# Substitutions in a nanobody against a BolA family regulator

The target was a BolA family transcriptional regulator from a Planctomycetota bacterium.

Target sequence: MENQDIAKIITDAISGASCEVTDLTGTADHWGVKVVWSGFAELPLIQQHKKVMEAVRPYMTDGTNEIHAVQISTFSEND

Starting nanobody (VHH), numbered sequentially like the target: EVQLVESGGGLVEAGGSLRLSCVASGLTFSTHSVAWFRQVPGQEREFVSHIDWLDDETYYADSVKGRFTISRDNAKNAMYLQMNELKPDDTAVYYCAATQSNLYGKPPPSLMTFWGQGTQVTVSS

Computed backbone of the complex, before any changes:
């Protein structure tokens, strides 16, 4: 998987979100994701992370196992 | 100051069991991602198990799945690894590690922020 594949998975699942993706280890299986979506302002942090996890979980251990680990940061606005 | 202290290692015959403990001070396990790693001399640290903060979802390396069980006790600020059906290949130094509560899955060692000093597990045949 590539950075744009990760970003598309998340932005397809969370309409109106933007996503910045980092390959944390250079091995294309440990990803950092910064997700910005105005709707997060109405959710507690746990629910924000849960929404992102729902998008990526099909590609993790119990799915295709293409994503081994993910580090999630969520924001309701840029900055 | 953050400290992670492992205990419960030792010598055990193949097929036996051990229970490792990790007690933290200076951080709260209920708000961190916590994991076990192990290392054989001359090799890289290897992921063993992780319990996340979101839903206490557990992750295991394939080599230990079904034999090892991770758990935590937030009241004692402790994490445990129950190791059953031990094999000589499980011989290693076992490390407790912790990081910010935004990490999910099977992280590599480079993503962990805090480390214990390790406890030796030796499995004889």
């Amino acid at each position: 998987m590539e950075n744009q594949d990760i970003a598309k998975i998340i932005t397809d699942a969370i309409s109106g979100a933007s996503c910045e993706v980092t390959d944390l280890t250079g091995t294309a299986d440990h990803w950092g994701v910064k997700v910005v979506w105005s709707g997060f302002a109405e959710l507690p942090l746990i629910q924000q992370h849960k929404k992102v996890m729902e998008a990526v979980r099909p590609y993790m251990t119990d799915g295709t196992n293409e994503i081994h680990a993910v580090q999630i940061s969520t924001f309701s606005e840029n900055d | 100051e953050v400290q992670l202290v492992e205990s419960g290692g030792g010598l055990v015959e193949a097929g036996g069991s051990l229970r490792l403990s990790c007690v933290a001070s200076g951080l709260t396990f209920s708000t961190h991602s916590v994991a076990w790693f192990r290392q054989v001399p001359g090799q890289e640290r290897e992921f063993v198990s992780h319990i996340d903060w979101l839903d206490d979802e557990t992750y295991y390396a394939d080599s230990v799945k079904g034999r090892f069980t991770i758990s935590r006790d937030n009241a004692k600020n402790a994490m445990y690894l129950q190791m059953n059906e031990l094999k000589p290949d499980d011989t290693a130094v076992y490390y407790c590690a912790a990081t910010q509560s935004n990490l999910y899955g099977k992280p590599p060692p480079s993503l962990m922020t805090f480390w214990g000093q390790g406890t030796q597990v030796t499995v004889s045949s």

Every structure here was modelled, and each statement about binding is a prediction from those models rather than a measurement.

1. S101H and L111W, both in the binder's CDR3, were predicted to weaken binding. Position 101 made no stable contact in either form. L111 had touched target L24, and the tryptophan also reached H30, A69, V70 and Q71. However, binder N102 lost its packing against target Q71 and a hydrogen bond to the I72 backbone, so the added bulk may have disturbed the loop's fit.

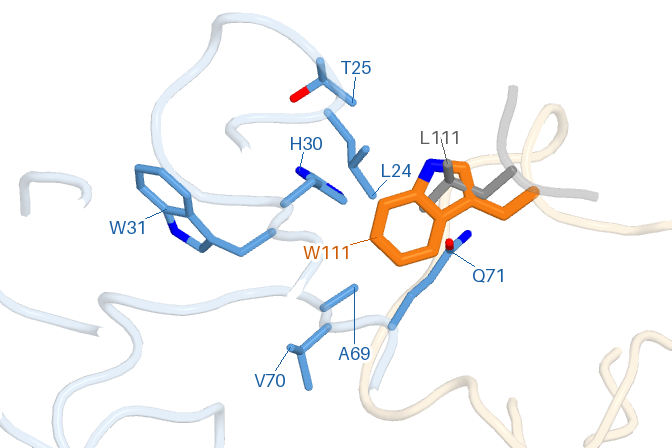
L111W near target L24, H30, A69, V70 and Q71, with the old side chain gray, the new one orange and target residues blue. In every panel, a dashed line is a polar contact in that particular model; only those that persist from model to model count as bonds in the text.

2. D55E in CDR2 with L111F underperformed the starting design in silico. The longer acid kept the salt bridge to target K50. F111 added target T25 and H30 to the L24 contact, while binder L103 lost touch with target Q71. Again, an aromatic at 111 came with a lost contact elsewhere in CDR3.

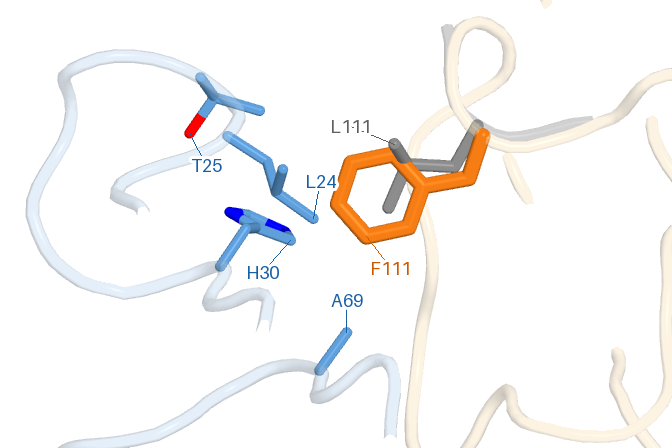
L111F beside target L24, T25, H30 and A69.

3. N102V with P107W gave a large predicted loss. Valine kept the backbone hydrogen bond to target I72 and touched H49, but gave up asparagine's packing against Q71 and I72 and its side-chain bond to the I72 backbone. W107, like the proline, only grazed target A69. Losing the polar bond, the proline's rigidity or both could have been responsible.

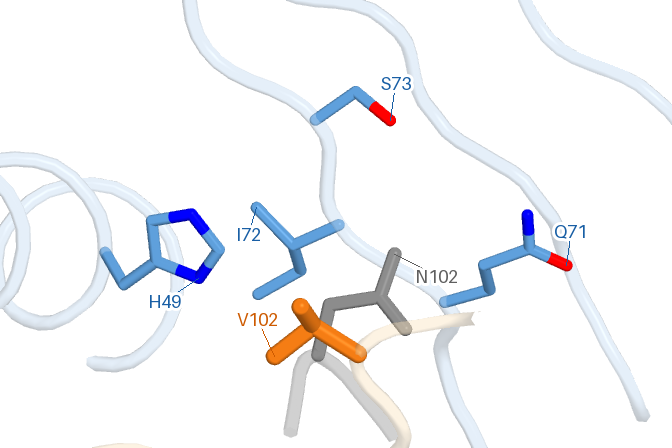
N102V near target H49, Q71 and I72.

4. G105P and S110N were predicted to destabilize the complex severely. No reliable binding arrangement emerged, so the new contacts could not be read. G105 had lain lightly against target M60, H68 and A69, and S110 against T25. Proline may have prevented a backbone conformation that glycine allowed, though its effect was not isolated.

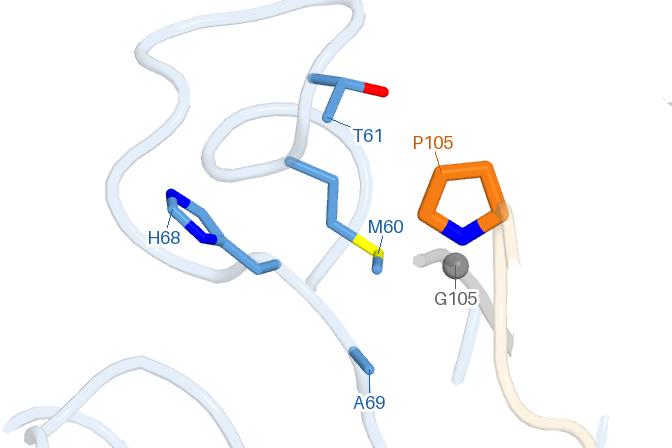
G105P near target M60, T61, H68 and A69.

5. The mutant carrying N102V and Y104F fell far below the starting design in silico. V102 behaved as in mutant 3. Binder Y104 had bridged helix and strand, contacting target H49, M53, V70 and I72. Phenylalanine kept the backbone bond to V70 but lost the packing there and, lacking a hydroxyl, the hydrogen bond to H49. Each substitution thus removed a polar link.

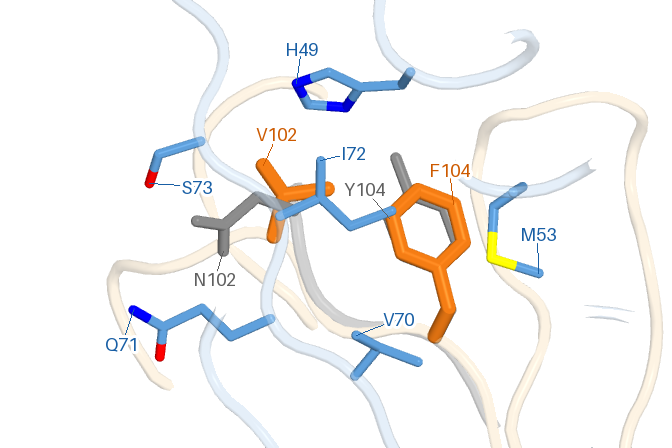
Y104F and N102V among target H49, M53, V70, Q71 and I72.

6. L54A with Y104F was predicted to weaken binding greatly. In CDR2, L54 had covered the target's helical I46, K50 and M53, whereas alanine reached only I46. F104 lost its hydrogen bond to target H49 and its packing against H49 and V70. Binder N102 also lost its side-chain bond to target I72, suggesting a looser hold on both helix and strand.

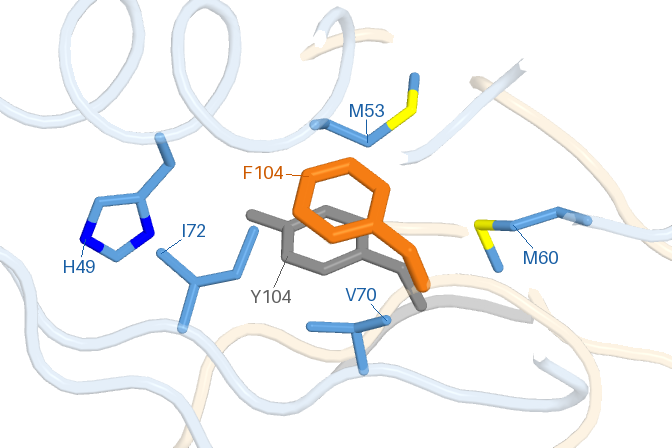
Y104F near target H49, M53, V70 and I72.

7. For Y104S with P107R, the predicted loss was large. The model could not place the binder with confidence. Serine has a hydroxyl but is probably too short to span target H49, M53, V70 and I72 as tyrosine did. Replacing P107, which had skimmed target A69, may also have loosened CDR3.

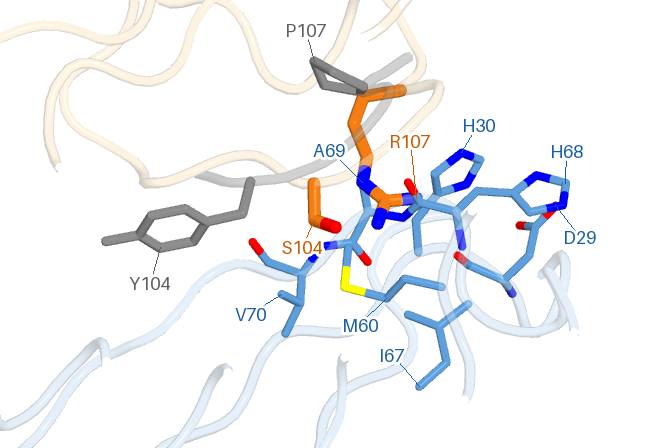
Y104S and P107R, laid onto the earlier design's pose, near target H30, M60, H68, A69 and V70.

8. G105Y and S110D underperformed by a wide margin in silico. Y105 rested against target M60, while D110 made no lasting contact where serine had brushed T25. Binder E57 also moved away from the like-charged target D62. These contacts did not explain the loss, although glycine's backbone freedom may again have mattered.

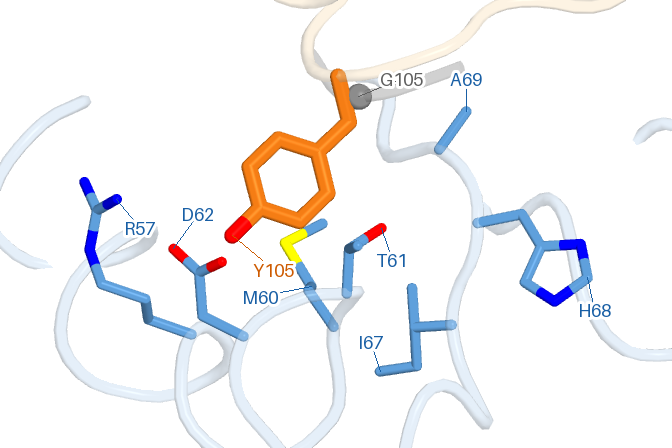
G105Y near target M60, T61, H68 and A69.

9. Y104A with P108M was predicted to destabilize the complex strongly. Alanine retained only packing against target M53 and the backbone bond to V70. M108 kept proline's contact with target H30, added a backbone hydrogen bond to it and reached T25. Binder D55 lost its salt bridge to target K50. The new peripheral contacts apparently could not make up for the missing ring.

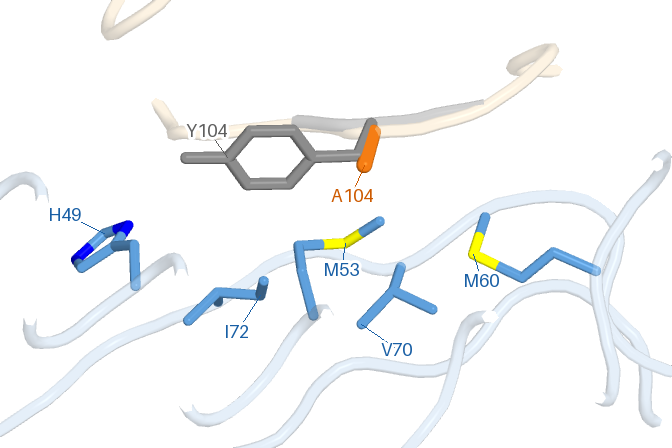
Y104A near target H49, M53, V70 and I72.

10. D52T in CDR2 with K106R in CDR3 was predicted to strengthen binding. Position 52 had no stable target contact before or after. Arginine kept lysine's packing against target loop residue T61 and its backbone bond to H68, and added a hydrogen bond to T61. Binder E57 also no longer sat close to target D62. The extra bond and reduced repulsion may both have helped. This became the best design so far, and both substitutions were carried forward.

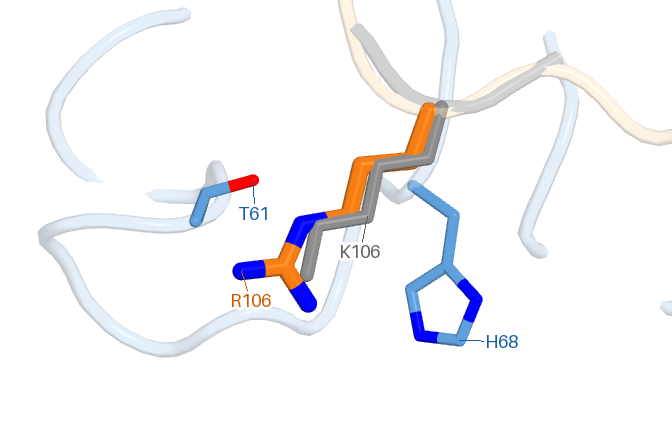
K106R beside target T61 and H68.

11. Adding P107N and S110G produced a large predicted loss. The faint contacts with target A69 and T25 disappeared. CDR2 also shifted, with binder W53 leaving target L45 and I46, and binder L54 trading K50 for L45. Removing a proline and introducing a glycine could have made CDR3 too flexible.

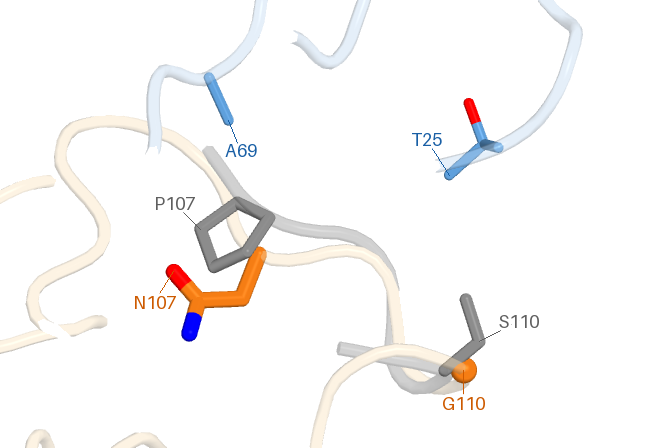
P107N and S110G near target A69 and T25.

12. L54Y and L103M were predicted to bind more weakly than the best design so far. Tyrosine kept target I46 but lost leucine's contacts with K50 and M53. M103 added target V70 to the Q71 contact, while binder Y104 lost its packing against V70. The ring at 54 seemed to fit the helical surface less well than leucine.

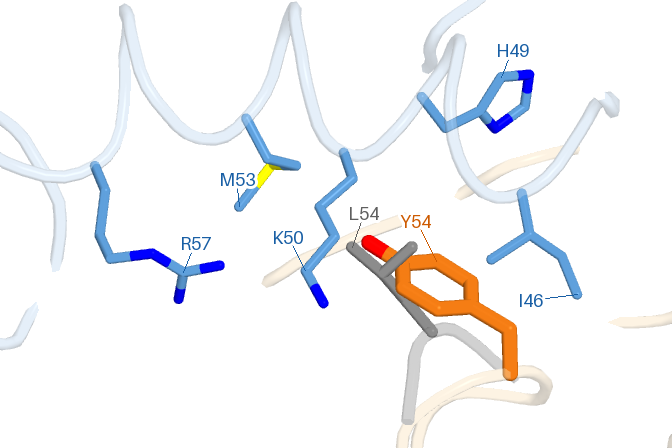
L54Y near target I46, H49, K50 and M53.

13. With Y104L and L111Y, predicted binding weakened sharply. The models gave no dependable complex to inspect. Leucine is hydrophobic but offers neither tyrosine's ring nor its hydroxyl for target H49. Y111 again put an aromatic in place of the leucine beside target L24, so either substitution could have contributed.

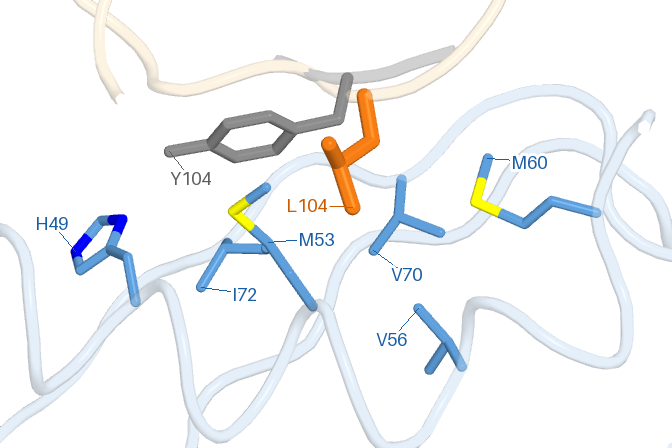
Y104L near target H49, M53, V70 and I72.

14. S33D in CDR1 with S101Y outperformed the best design so far in silico. Position 33 stayed clear of the target. Y101 lay against target strand residue Q71, a plausible benefit, since serine here and histidine in mutant 1 had made no stable contact. Binder L54 moved from target K50 and M53 toward L45. Binder D55 took up the target I46 contact that W53 lost, and binder N102 gained target H49. Both substitutions were kept.

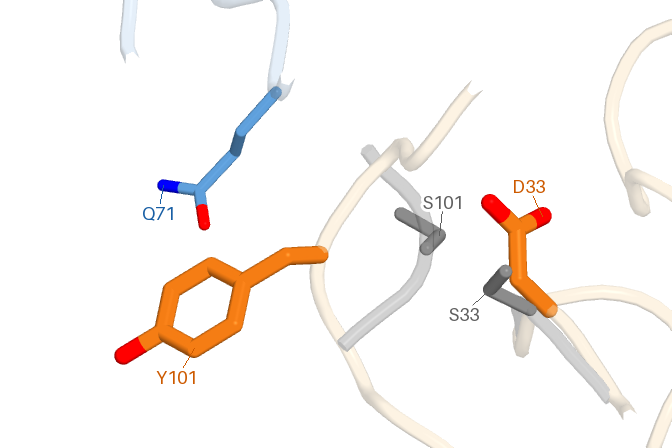
S101Y and S33D, with the old binder laid onto the new pose and target Q71 drawn.

15. L54F with P108S was predicted to destabilize the complex substantially. F54 touched the same target residues as leucine now did: L45, I46 and H49. S108 stayed against target H30 and added a backbone hydrogen bond to it. However, binder N102 lost its backbone bond to target I72, and Y104 its packing against V70. CDR3 may have sat less well along the strand without the proline.

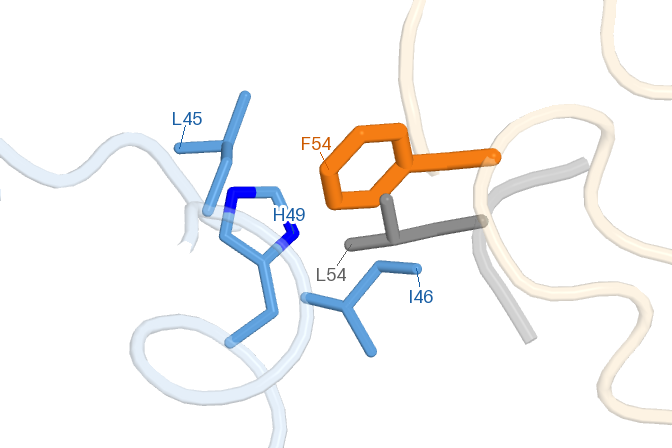
L54F beside target L45, I46 and H49.

16. W53Q in CDR2 with N102Y was predicted to stabilize the complex. W53 had by then touched only target L45, and glutamine made no stable contact. Y102 took over L45 while keeping asparagine's contact with target H49 and backbone bond to I72. Unlike the shorter valine, tyrosine thus tied L45 to the strand, perhaps making the tryptophan dispensable. Both substitutions joined the best design so far.

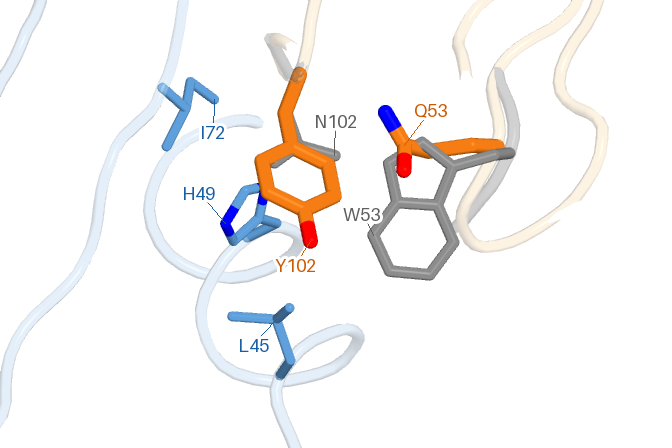
N102Y and W53Q near target L45, H49 and I72.

17. D55G with Y104R brought a large predicted loss. The binder adopted a different pose, and G55 lacked aspartate's contact with target I46. R104 kept target M53 but left H49, V70 and I72 for R57, M60 and D62. Losing the tyrosine's anchorage and placing a positive charge near target R57 probably both counted against it.

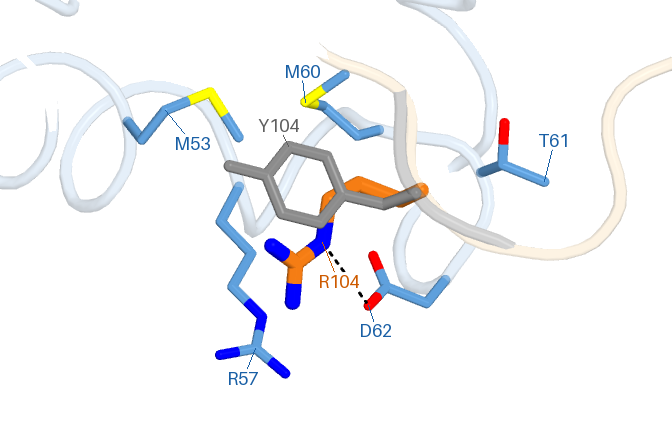
Y104R, with the old binder laid onto the new pose, near target M53, R57, M60 and D62.

The best design overall was mutant 16, carrying S33D, D52T, W53Q, S101Y, N102Y and K106R. It far outperformed the starting design in silico, and its interface was modelled with confidence.

Final sequence: EVQLVESGGGLVEAGGSLRLSCVASGLTFSTHDVAWFRQVPGQEREFVSHITQLDDETYYADSVKGRFTISRDNAKNAMYLQMNELKPDDTAVYYCAATQYYLYGRPPPSLMTFWGQGTQVTVSS

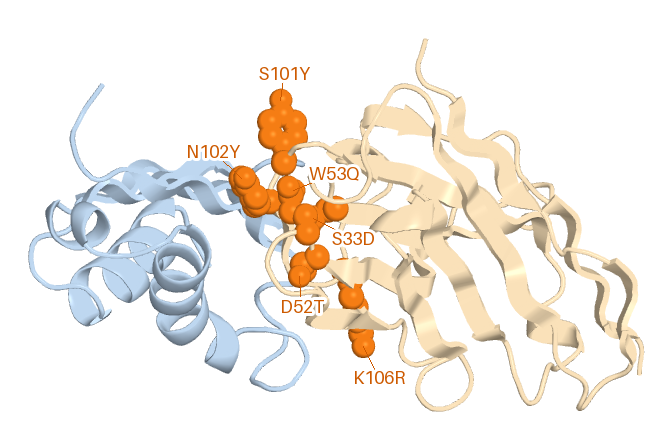
The final complex, with the target pale blue, the binder pale orange and side chains that differ from the start as orange spheres.

The predictions favored a CDR3 held along the target's strand by backbone hydrogen bonds, from binder 102 to target I72, 104 to V70 and 106 to the adjoining loop residue H68. Y104 appeared central, filling the space among target H49, M53, V70 and I72 and hydrogen bonding to H49. Every mutant that replaced it suffered a large predicted loss, though each also carried a second substitution.

Around it, the models favored tyrosine at 102 against target L45 and H49, Y101 and L103 against target Q71, and arginine at 106 against target T61. That arginine's side-chain hydrogen bond was not seen in the final model. In CDR2, leucine at 54 suited the target's L45, I46 and H49, while D55 touched target I46 and E57 formed a salt bridge with target R57.

The predictions disfavored aromatics at binder 54 and 111, alanine at 54, valine at 102, and replacement of G105, P107, P108 or S110, which may help shape CDR3. Because substitutions were always paired, these preferences remained inferences. Extra contacts at the edge brought no predicted gain when the contacts with the target's strand suffered.